The starting design was an 81-residue helical minibinder, modelled against thioredoxin domain-containing protein 17 from Strongyloidea.

Target sequence: MREVTVNGYEEVTKAISSANGRVFVLFTGSKIDGKSWCPDCVSAEPFIESVTHKEDVKSLDATFITCFVGARDYWKDPKCPFRTDPTYKLTCIPTLIECGKKARNTTFIRSFGNVLYFFTEDSSSPKDC

Starting binder sequence: GPDIDLEAILESPAFARAARLYFSGFRAEERGDRRRARRLYRRVLRIARRRGFPVADVFAYFSFYYVFLGSPDEAERLVLR

Predicted structure:
Amino acid sequence: MREVTVNGYEEVTKAISSANGRVFVLFTGSKIDGKSWCPDCVSAEPFIESVTHKEDVKSLDATFITCFVGARDYWKDPKCPFRTDPTYKLTCIPTLIECGKKARNTTFIRSFGNVLYFFTEDSSSPKDC
Amino acid sequence: GPDIDLEAILESPAFARAARLYFSGFRAEERGDRRRARRLYRRVLRIARRRGFPVADVFAYFSFYYVFLGSPDEAERLVLR
């Protein structure tokens, strides 16, 4: 896969439009001095890297975009464009999507969110993802 | 966290059992059998809690394979390899 790193809403939108092959986007918390403010994003990082280094994934004719969404206050704002744009409609980070697979991405995000929400209702809930 | 031994988790027989249950649940959800899917995901949760696996990241890990591969059967096969 081709790997691209972008910062913020405008850059990711441009990167998607220029991407070749299948297009995946990881939305994650921005880093300050190499450290993300998002604990869930930090915890998921080694698992994401393990998946993307598998030969069957690495060899895909695809572009893998890592999008740093911005600072915590920007992300938490309900008017954050990642939350309001119909294309993304993000509710949590980290989130991984495939562009152009709306039915599958919607089902995957809902199914994954349903699993997390379901477990959260059966135990203590992290409100922010 | 800083105490997670990723290689030990990924090689564990318990992780392999969790993967089979997750993808069985995912297939049940795709068929509309939401009750069965929830039951299977609860079993994954139980394994992860007993073994001290990071629950959210284990579910994310299985889901990432599905996103990239587009097939729950191919995703399960790769996780179990």

Helix 4 of the binder supplied most of the interface. Its Y61, F64, V67 and F68 lay across a hydrophobic target surface that included F24, F47, I48, V51 and L96, while its D57 hydrogen-bonded to target S43. Binder I4, L6 and P54 gathered around target F47, and binder L78 and R81 met target D56. Parts of helices 2, 3 and 4 also touched the target between F108 and F119.

All structures, and all verdicts on whether binding rose, fell or held, came from computation rather than measurement. Each design was a single change to the binder, made on the running best and compared with it.

## Design 1: L78Y

Computed binding went down sharply with L78Y. The leucine in helix 5 had rested against target D56. Tyrosine kept that contact, reached target K54 and hydrogen-bonded to the backbone of target E55. These additions do not explain the loss, though a bulky ring may be hard to accommodate beside this charged stretch.

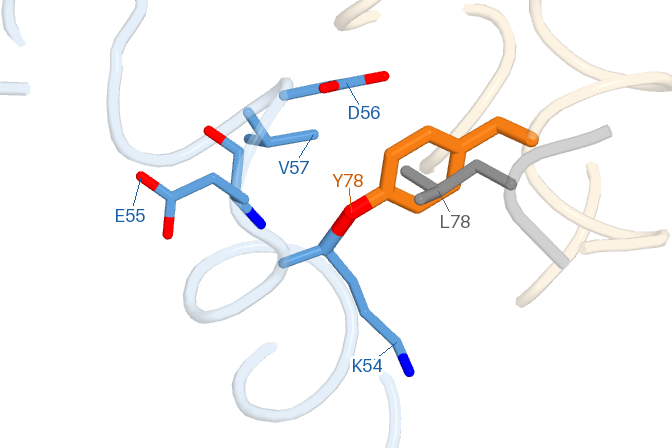
L78Y, with the old side chain in gray, the new one in orange and target K54, E55, D56 and V57 in blue. Here and below, any dashes link polar atoms that lie close in one sampled model; some don't hold up in repeat predictions, and the text doesn't count them.

## Design 2: Y66K

The Y66K design underperformed the start in silico. Both tyrosine and lysine at this helix 4 position touched target F108. A flexible, charged chain is probably a poorer partner for a phenyl ring than another aromatic side chain.

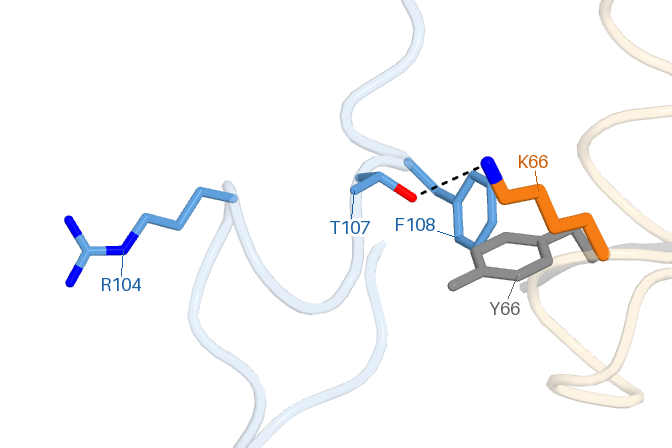
Y66K beside target R104, T107 and F108.

## Design 3: S63F

S63F was predicted to be harmful. Serine in helix 4 had contacted target F108, and phenylalanine added target S111. Elsewhere, target F47 gained binder F64 as a neighbour and lost binder P54, which suggests that the extra bulk disturbed the seating of the helix.

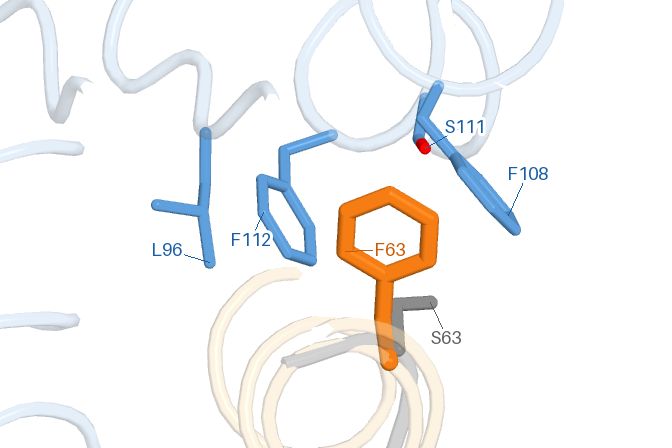
S63F among target L96, F108, S111 and F112.

## Design 4: L45E

With L45E, the binder was predicted to bind better. Leucine in helix 3 had leaned on target F119, whereas glutamate made no lasting target contact, and binder S63 also left target F108. Lost contacts do not readily explain a gain, although glutamate is generally comfortable on a helix surface open to water. The change was carried forward, making this design the running best.

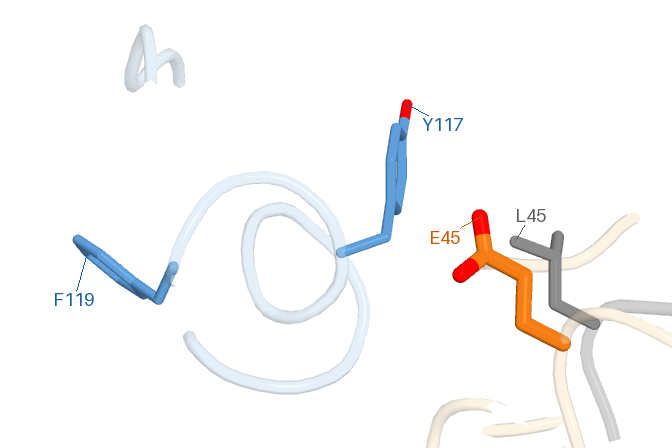
L45E with target Y117 and F119.

## Design 5: Y22F

Y22F was predicted to be harmless. Neither ring at this helix 2 position engaged the target consistently, so the hydroxyl appeared dispensable. A contact between binder R38 and target F119, present in the running best, disappeared without evident cost. The change was not kept.

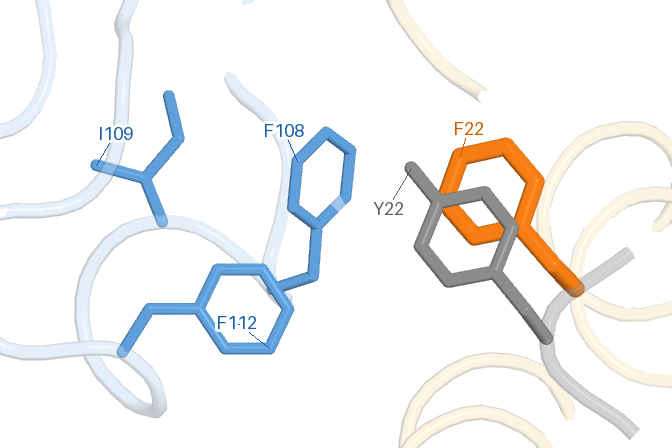
Y22F with target F108, I109 and F112.

## Design 6: R49P

R49P lowered computed binding. Neither residue at this helix 3 position had a regular target partner, yet the binder shifted. Its L6, R38 and P54 lost target P46, F119 and F47, respectively, while its F64 gained F47. Proline lacks the backbone NH that supports a helix, so it may have acted by distorting the binder itself.

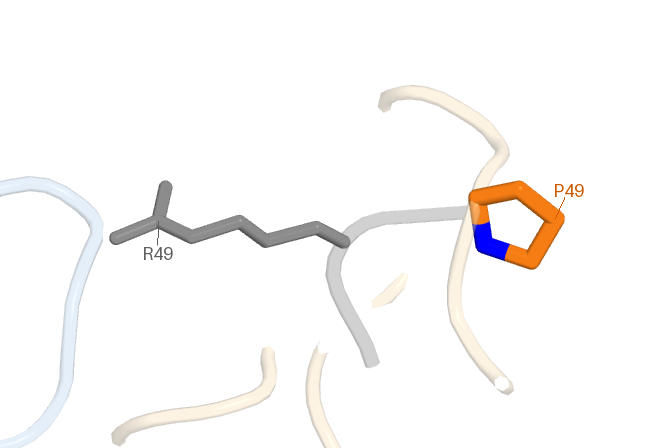
R49P, with the old binder laid onto the new pose and no target residue near enough to draw.

## Design 7: L10E

Computed binding stayed about level after L10E. Leucine in helix 1 had only grazed target S50, while glutamate formed a salt bridge with target K54. Binder Y61 and F64 gained contacts, but binder P54 and F68 lost some. Exposed salt bridges often add little because water competes for both charges, which may apply here. Leucine was retained.

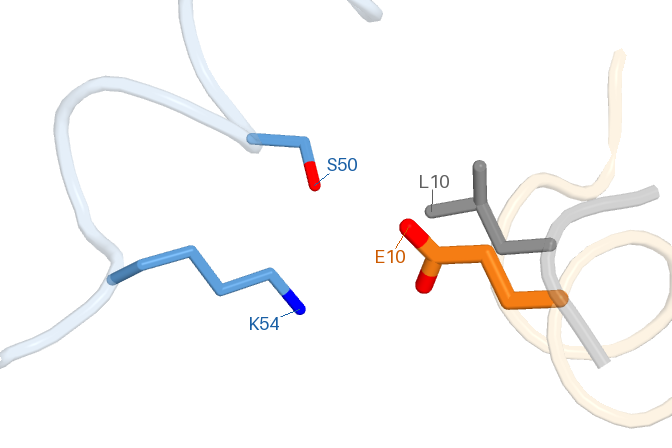
L10E near target S50 and K54.

## Design 8: A60Q

A60Q was predicted to be tolerated, without a clear benefit. In the running best, this helix 4 alanine had no persistent target contact. Glutamine reached target F112 and hydrogen-bonded to the backbone of target P94, and the binder moved, bringing its Y22 onto target F108. The new bond may only have repaid the cost of taking an amide out of water. Alanine stayed.

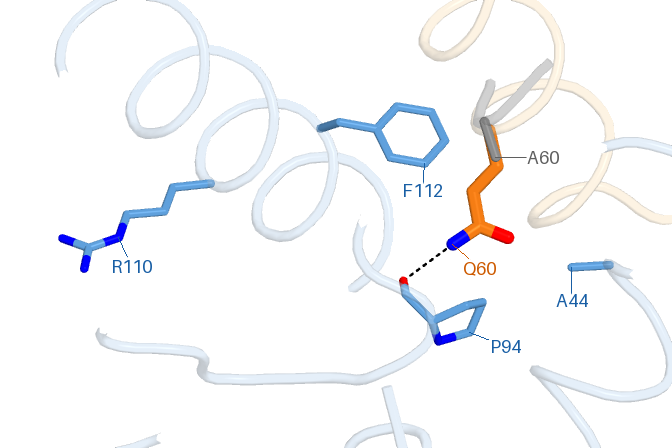
A60Q with target A44, P94, R110 and F112.

## Design 9: F68L

The binder carrying F68L was predicted to bind worse. This helix 4 phenylalanine had reached widely across the target's hydrophobic surface. Leucine preserved the backbone hydrogen bond to target R22 and the packing against F24, V57 and L60, but lost target M1, V51, T52, F64 and L96. The binder's own F64 picked up some of these, yet the site apparently needed the larger ring to fill it.

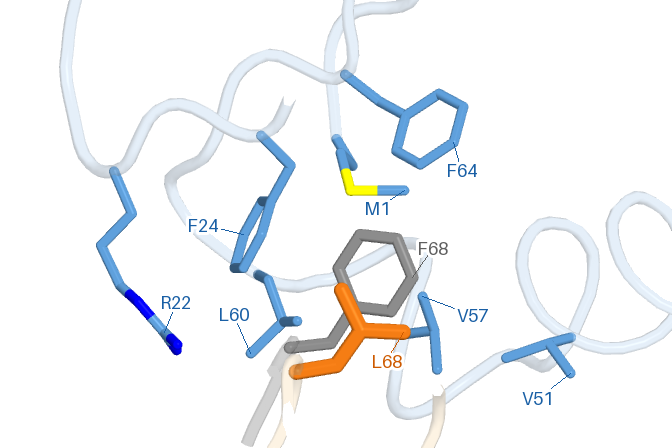
F68L surrounded by target M1, R22, F24, V51, V57, L60 and F64.

## Design 10: E45I

E45I performed about as well as the running best in silico. Isoleucine restored the contact between this helix 3 position and target F119. The earlier gain from L45E therefore seems to have required neither a negative charge nor release of F119, and may reflect something particular to leucine. Glutamate remained in place.

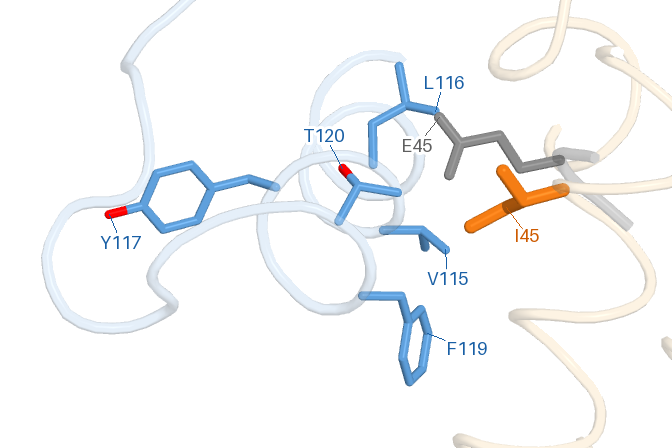
E45I with target V115, L116, Y117, F119 and T120.

## Design 11: F64R

F64R was predicted to be severely damaging. The binder's phenylalanine, in the middle of helix 4, had nestled against target I48, V51 and L96. With arginine there, the binder could not be placed reliably on the target, so no new contacts can be described. Burying a charge among these aliphatic side chains was the likely problem.

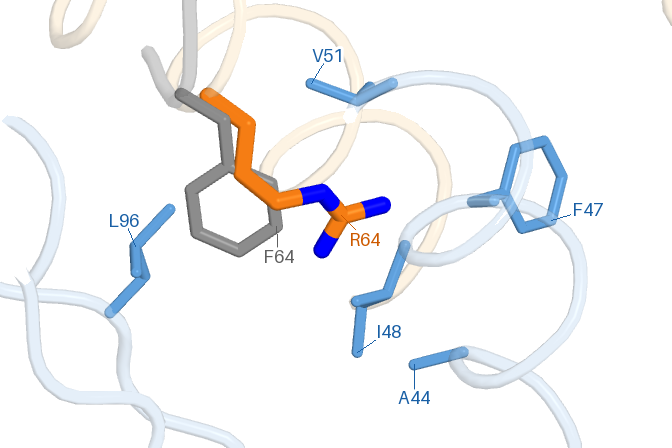
F64R with target A44, F47, I48, V51 and L96.

## Design 12: E29H

E29H made little difference to computed binding. Glutamate in helix 2 had no stable hold on the target, whereas histidine hydrogen-bonded to the backbone of target F119. Binder F64 gained target I109, and binder R38 lost F119. These effects may have been small or may have cancelled, and the change was dropped.

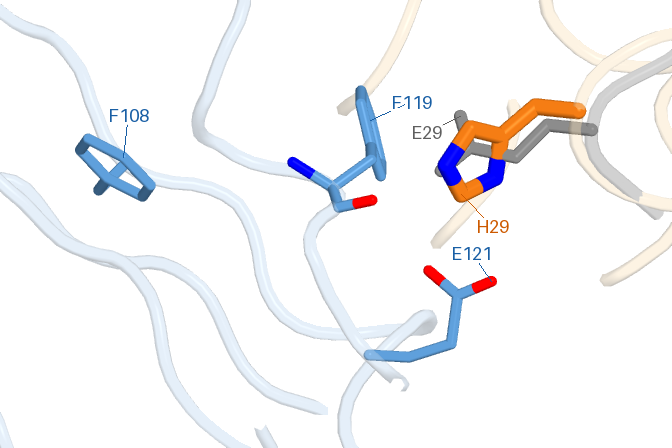
E29H near target F108, F119 and E121.

## Design 13: D57Q

Computed binding went down with D57Q. Aspartate in helix 4 had hydrogen-bonded to target S43 and lain against S43 and F47. Glutamine still touched both and extended to target F112, but the hydrogen bond was gone. One reading is that the longer side chain crowded this spot while offering no polar interaction in return.

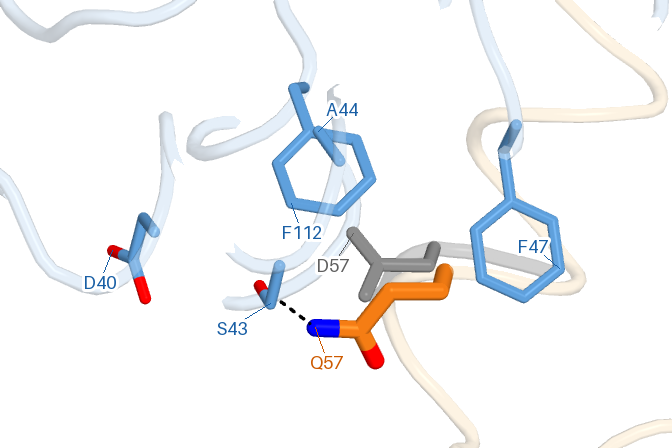
D57Q facing target D40, S43, A44, F47 and F112.

## Design 14: Y41V

The Y41V change was predicted to be harmless. This helix 3 tyrosine had touched the target in the start, but no longer did so consistently in the running best. Valine met target F119, as did binder E29 and A37, while binder R38 withdrew from it. Binder D57 also gained a hydrogen bond to the backbone of target A44. Different arrangements around F119 seemed roughly equivalent, and tyrosine was kept.

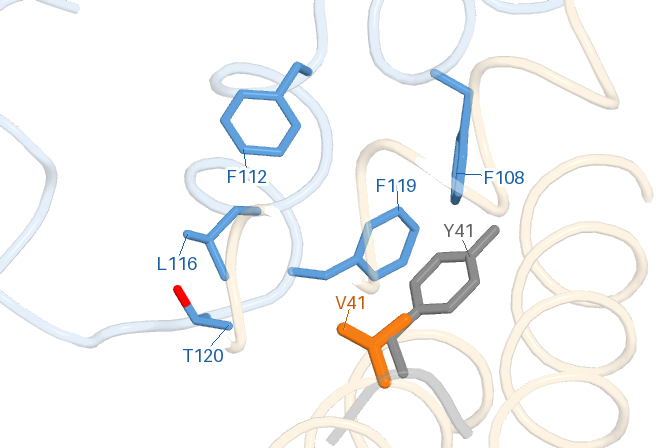
Y41V with target F108, F112, L116, F119 and T120.

## Design 15: R35A

R35A left computed binding essentially unchanged. Neither arginine nor alanine at this helix 3 position held on to the target, so the positive charge appeared unimportant. The contact between binder R38 and target F119 again vanished without apparent penalty. The change was not carried forward.

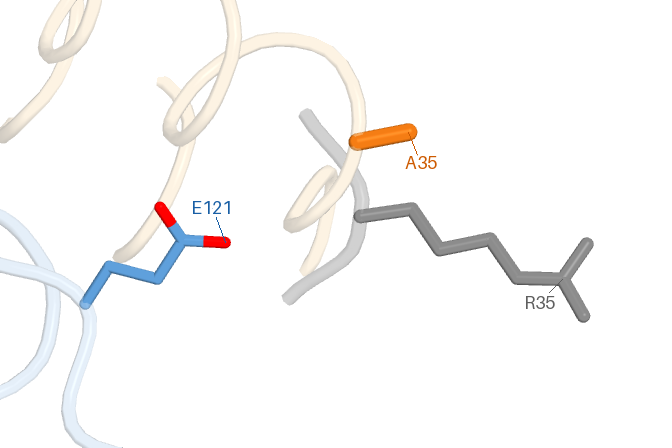
R35A with target E121.

## Design 16: D57G

D57G outperformed the running best in silico. Glycine gave up the hydrogen bond to target S43 and only brushed S43, A44 and F47. The binder settled differently, with its I9 on target F47, its A56 on target D40, and its F64 gaining target L26 while losing V51.

Glutamine had also removed the charge and the hydrogen bond but was predicted to be harmful, so size is the more plausible explanation. Removing the side chain may have let helix 4 sit more snugly against the target. D57G joined L45E in the new running best.

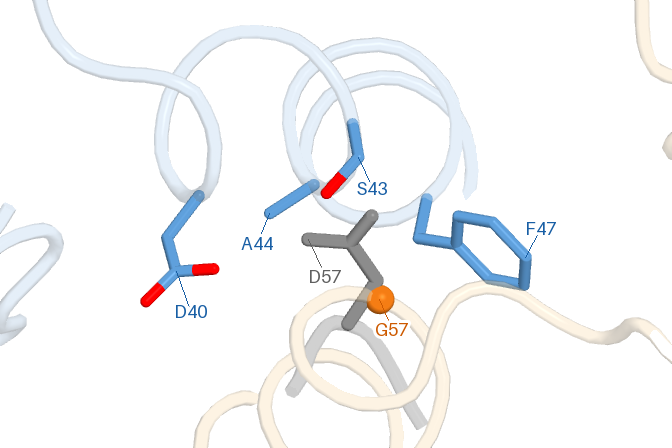
D57G facing target D40, S43, A44 and F47.

## Design 17: I4F

I4F was predicted to be tolerated. In the binder's N-terminal loop, phenylalanine covered target P46 and F47 just as isoleucine had. The pose moved and binder R38 reached target F118, with no clear net effect. Either hydrophobic side chain seemed adequate, and isoleucine stayed.

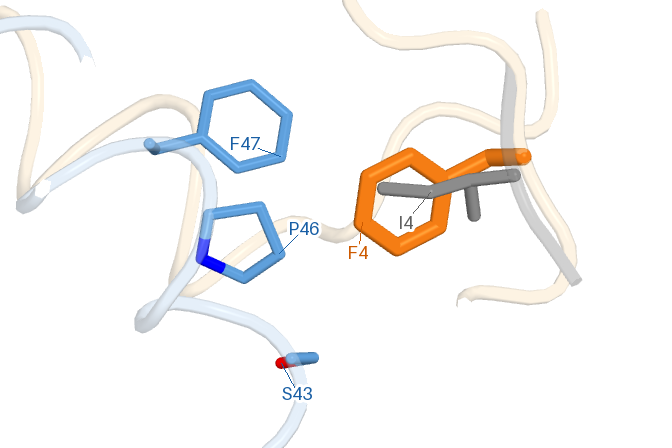
I4F beside target S43, P46 and F47.

## Design 18: F26A

The F26A design was predicted to bind about as well as the running best. This helix 2 ring had lain on target F108 in the start but by now had no regular target partner, and alanine had none either. The binder shifted and its A60 met target I48. The ring appeared unnecessary in this arrangement, though the change was not adopted.

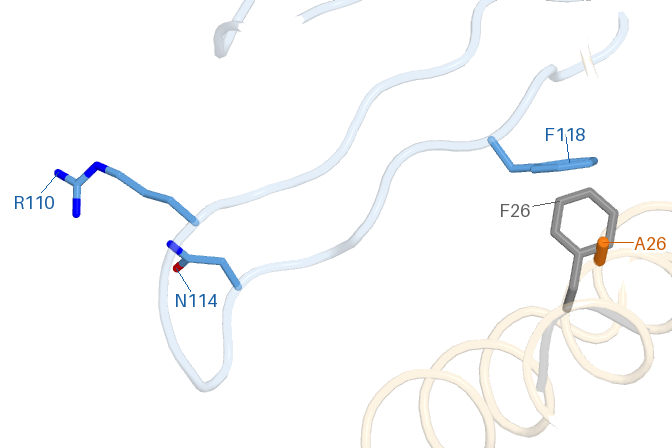
F26A with target R110, N114 and F118.

## The resulting binder

The best design overall was design 16, which combined L45E and D57G. It was predicted to bind far better than the start, and its interface was modelled with confidence.

Final binder sequence: GPDIDLEAILESPAFARAARLYFSGFRAEERGDRRRARRLYRRVERIARRRGFPVAGVFAYFSFYYVFLGSPDEAERLVLR

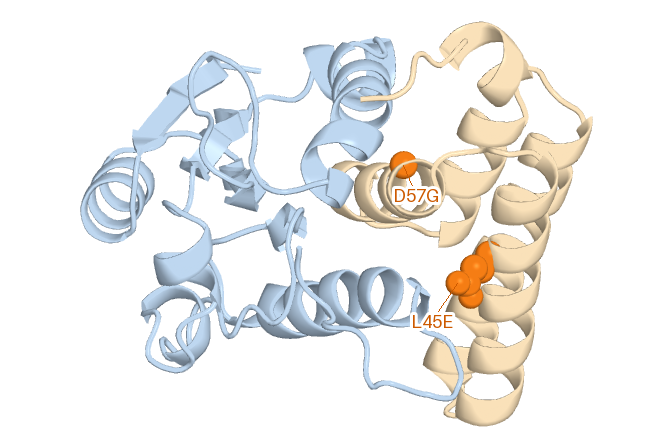
The whole final complex, with the target in pale blue, the binder in pale orange and the changed positions, L45E and D57G, as orange spheres.

## What this target wants from a binder

The predictions favored a helix that presents large hydrophobic side chains to the target surface around F24, L26, I48, V51 and L96. Binder F64 and F68 had the clearest support, since arginine at 64 was predicted to be very damaging and even leucine at 68 fell short. Binder Y61, Y65 and V67 completed that face, and binder I4, L6, I9, L10 and P54 enclosed target F47. Most of these supporting positions were never varied, so their roles rest on the modelled contacts.

Next to target S43, the predictions preferred glycine at binder position 57 to aspartate, and aspartate to glutamine. They also favored keeping a small residue at 63, an aromatic one at 66, and leucine at 78, near the salt bridge from binder R81 to target D56. At binder position 45, glutamate outperformed leucine in silico and isoleucine did about as well as glutamate, for reasons the contacts left unclear.

The changes to avoid, by these predictions, were a charge in the hydrophobic centre, loss of the ring at 66 or 68, added bulk at 57, 63 or 78, and proline at 49 in helix 3. Extra hydrogen bonds or a new salt bridge brought no clear computed gain, and the final interface had no steady contact with the target between F108 and F119. Predicted binding appeared to depend most on how well helix 4 fitted the target's hydrophobic surface.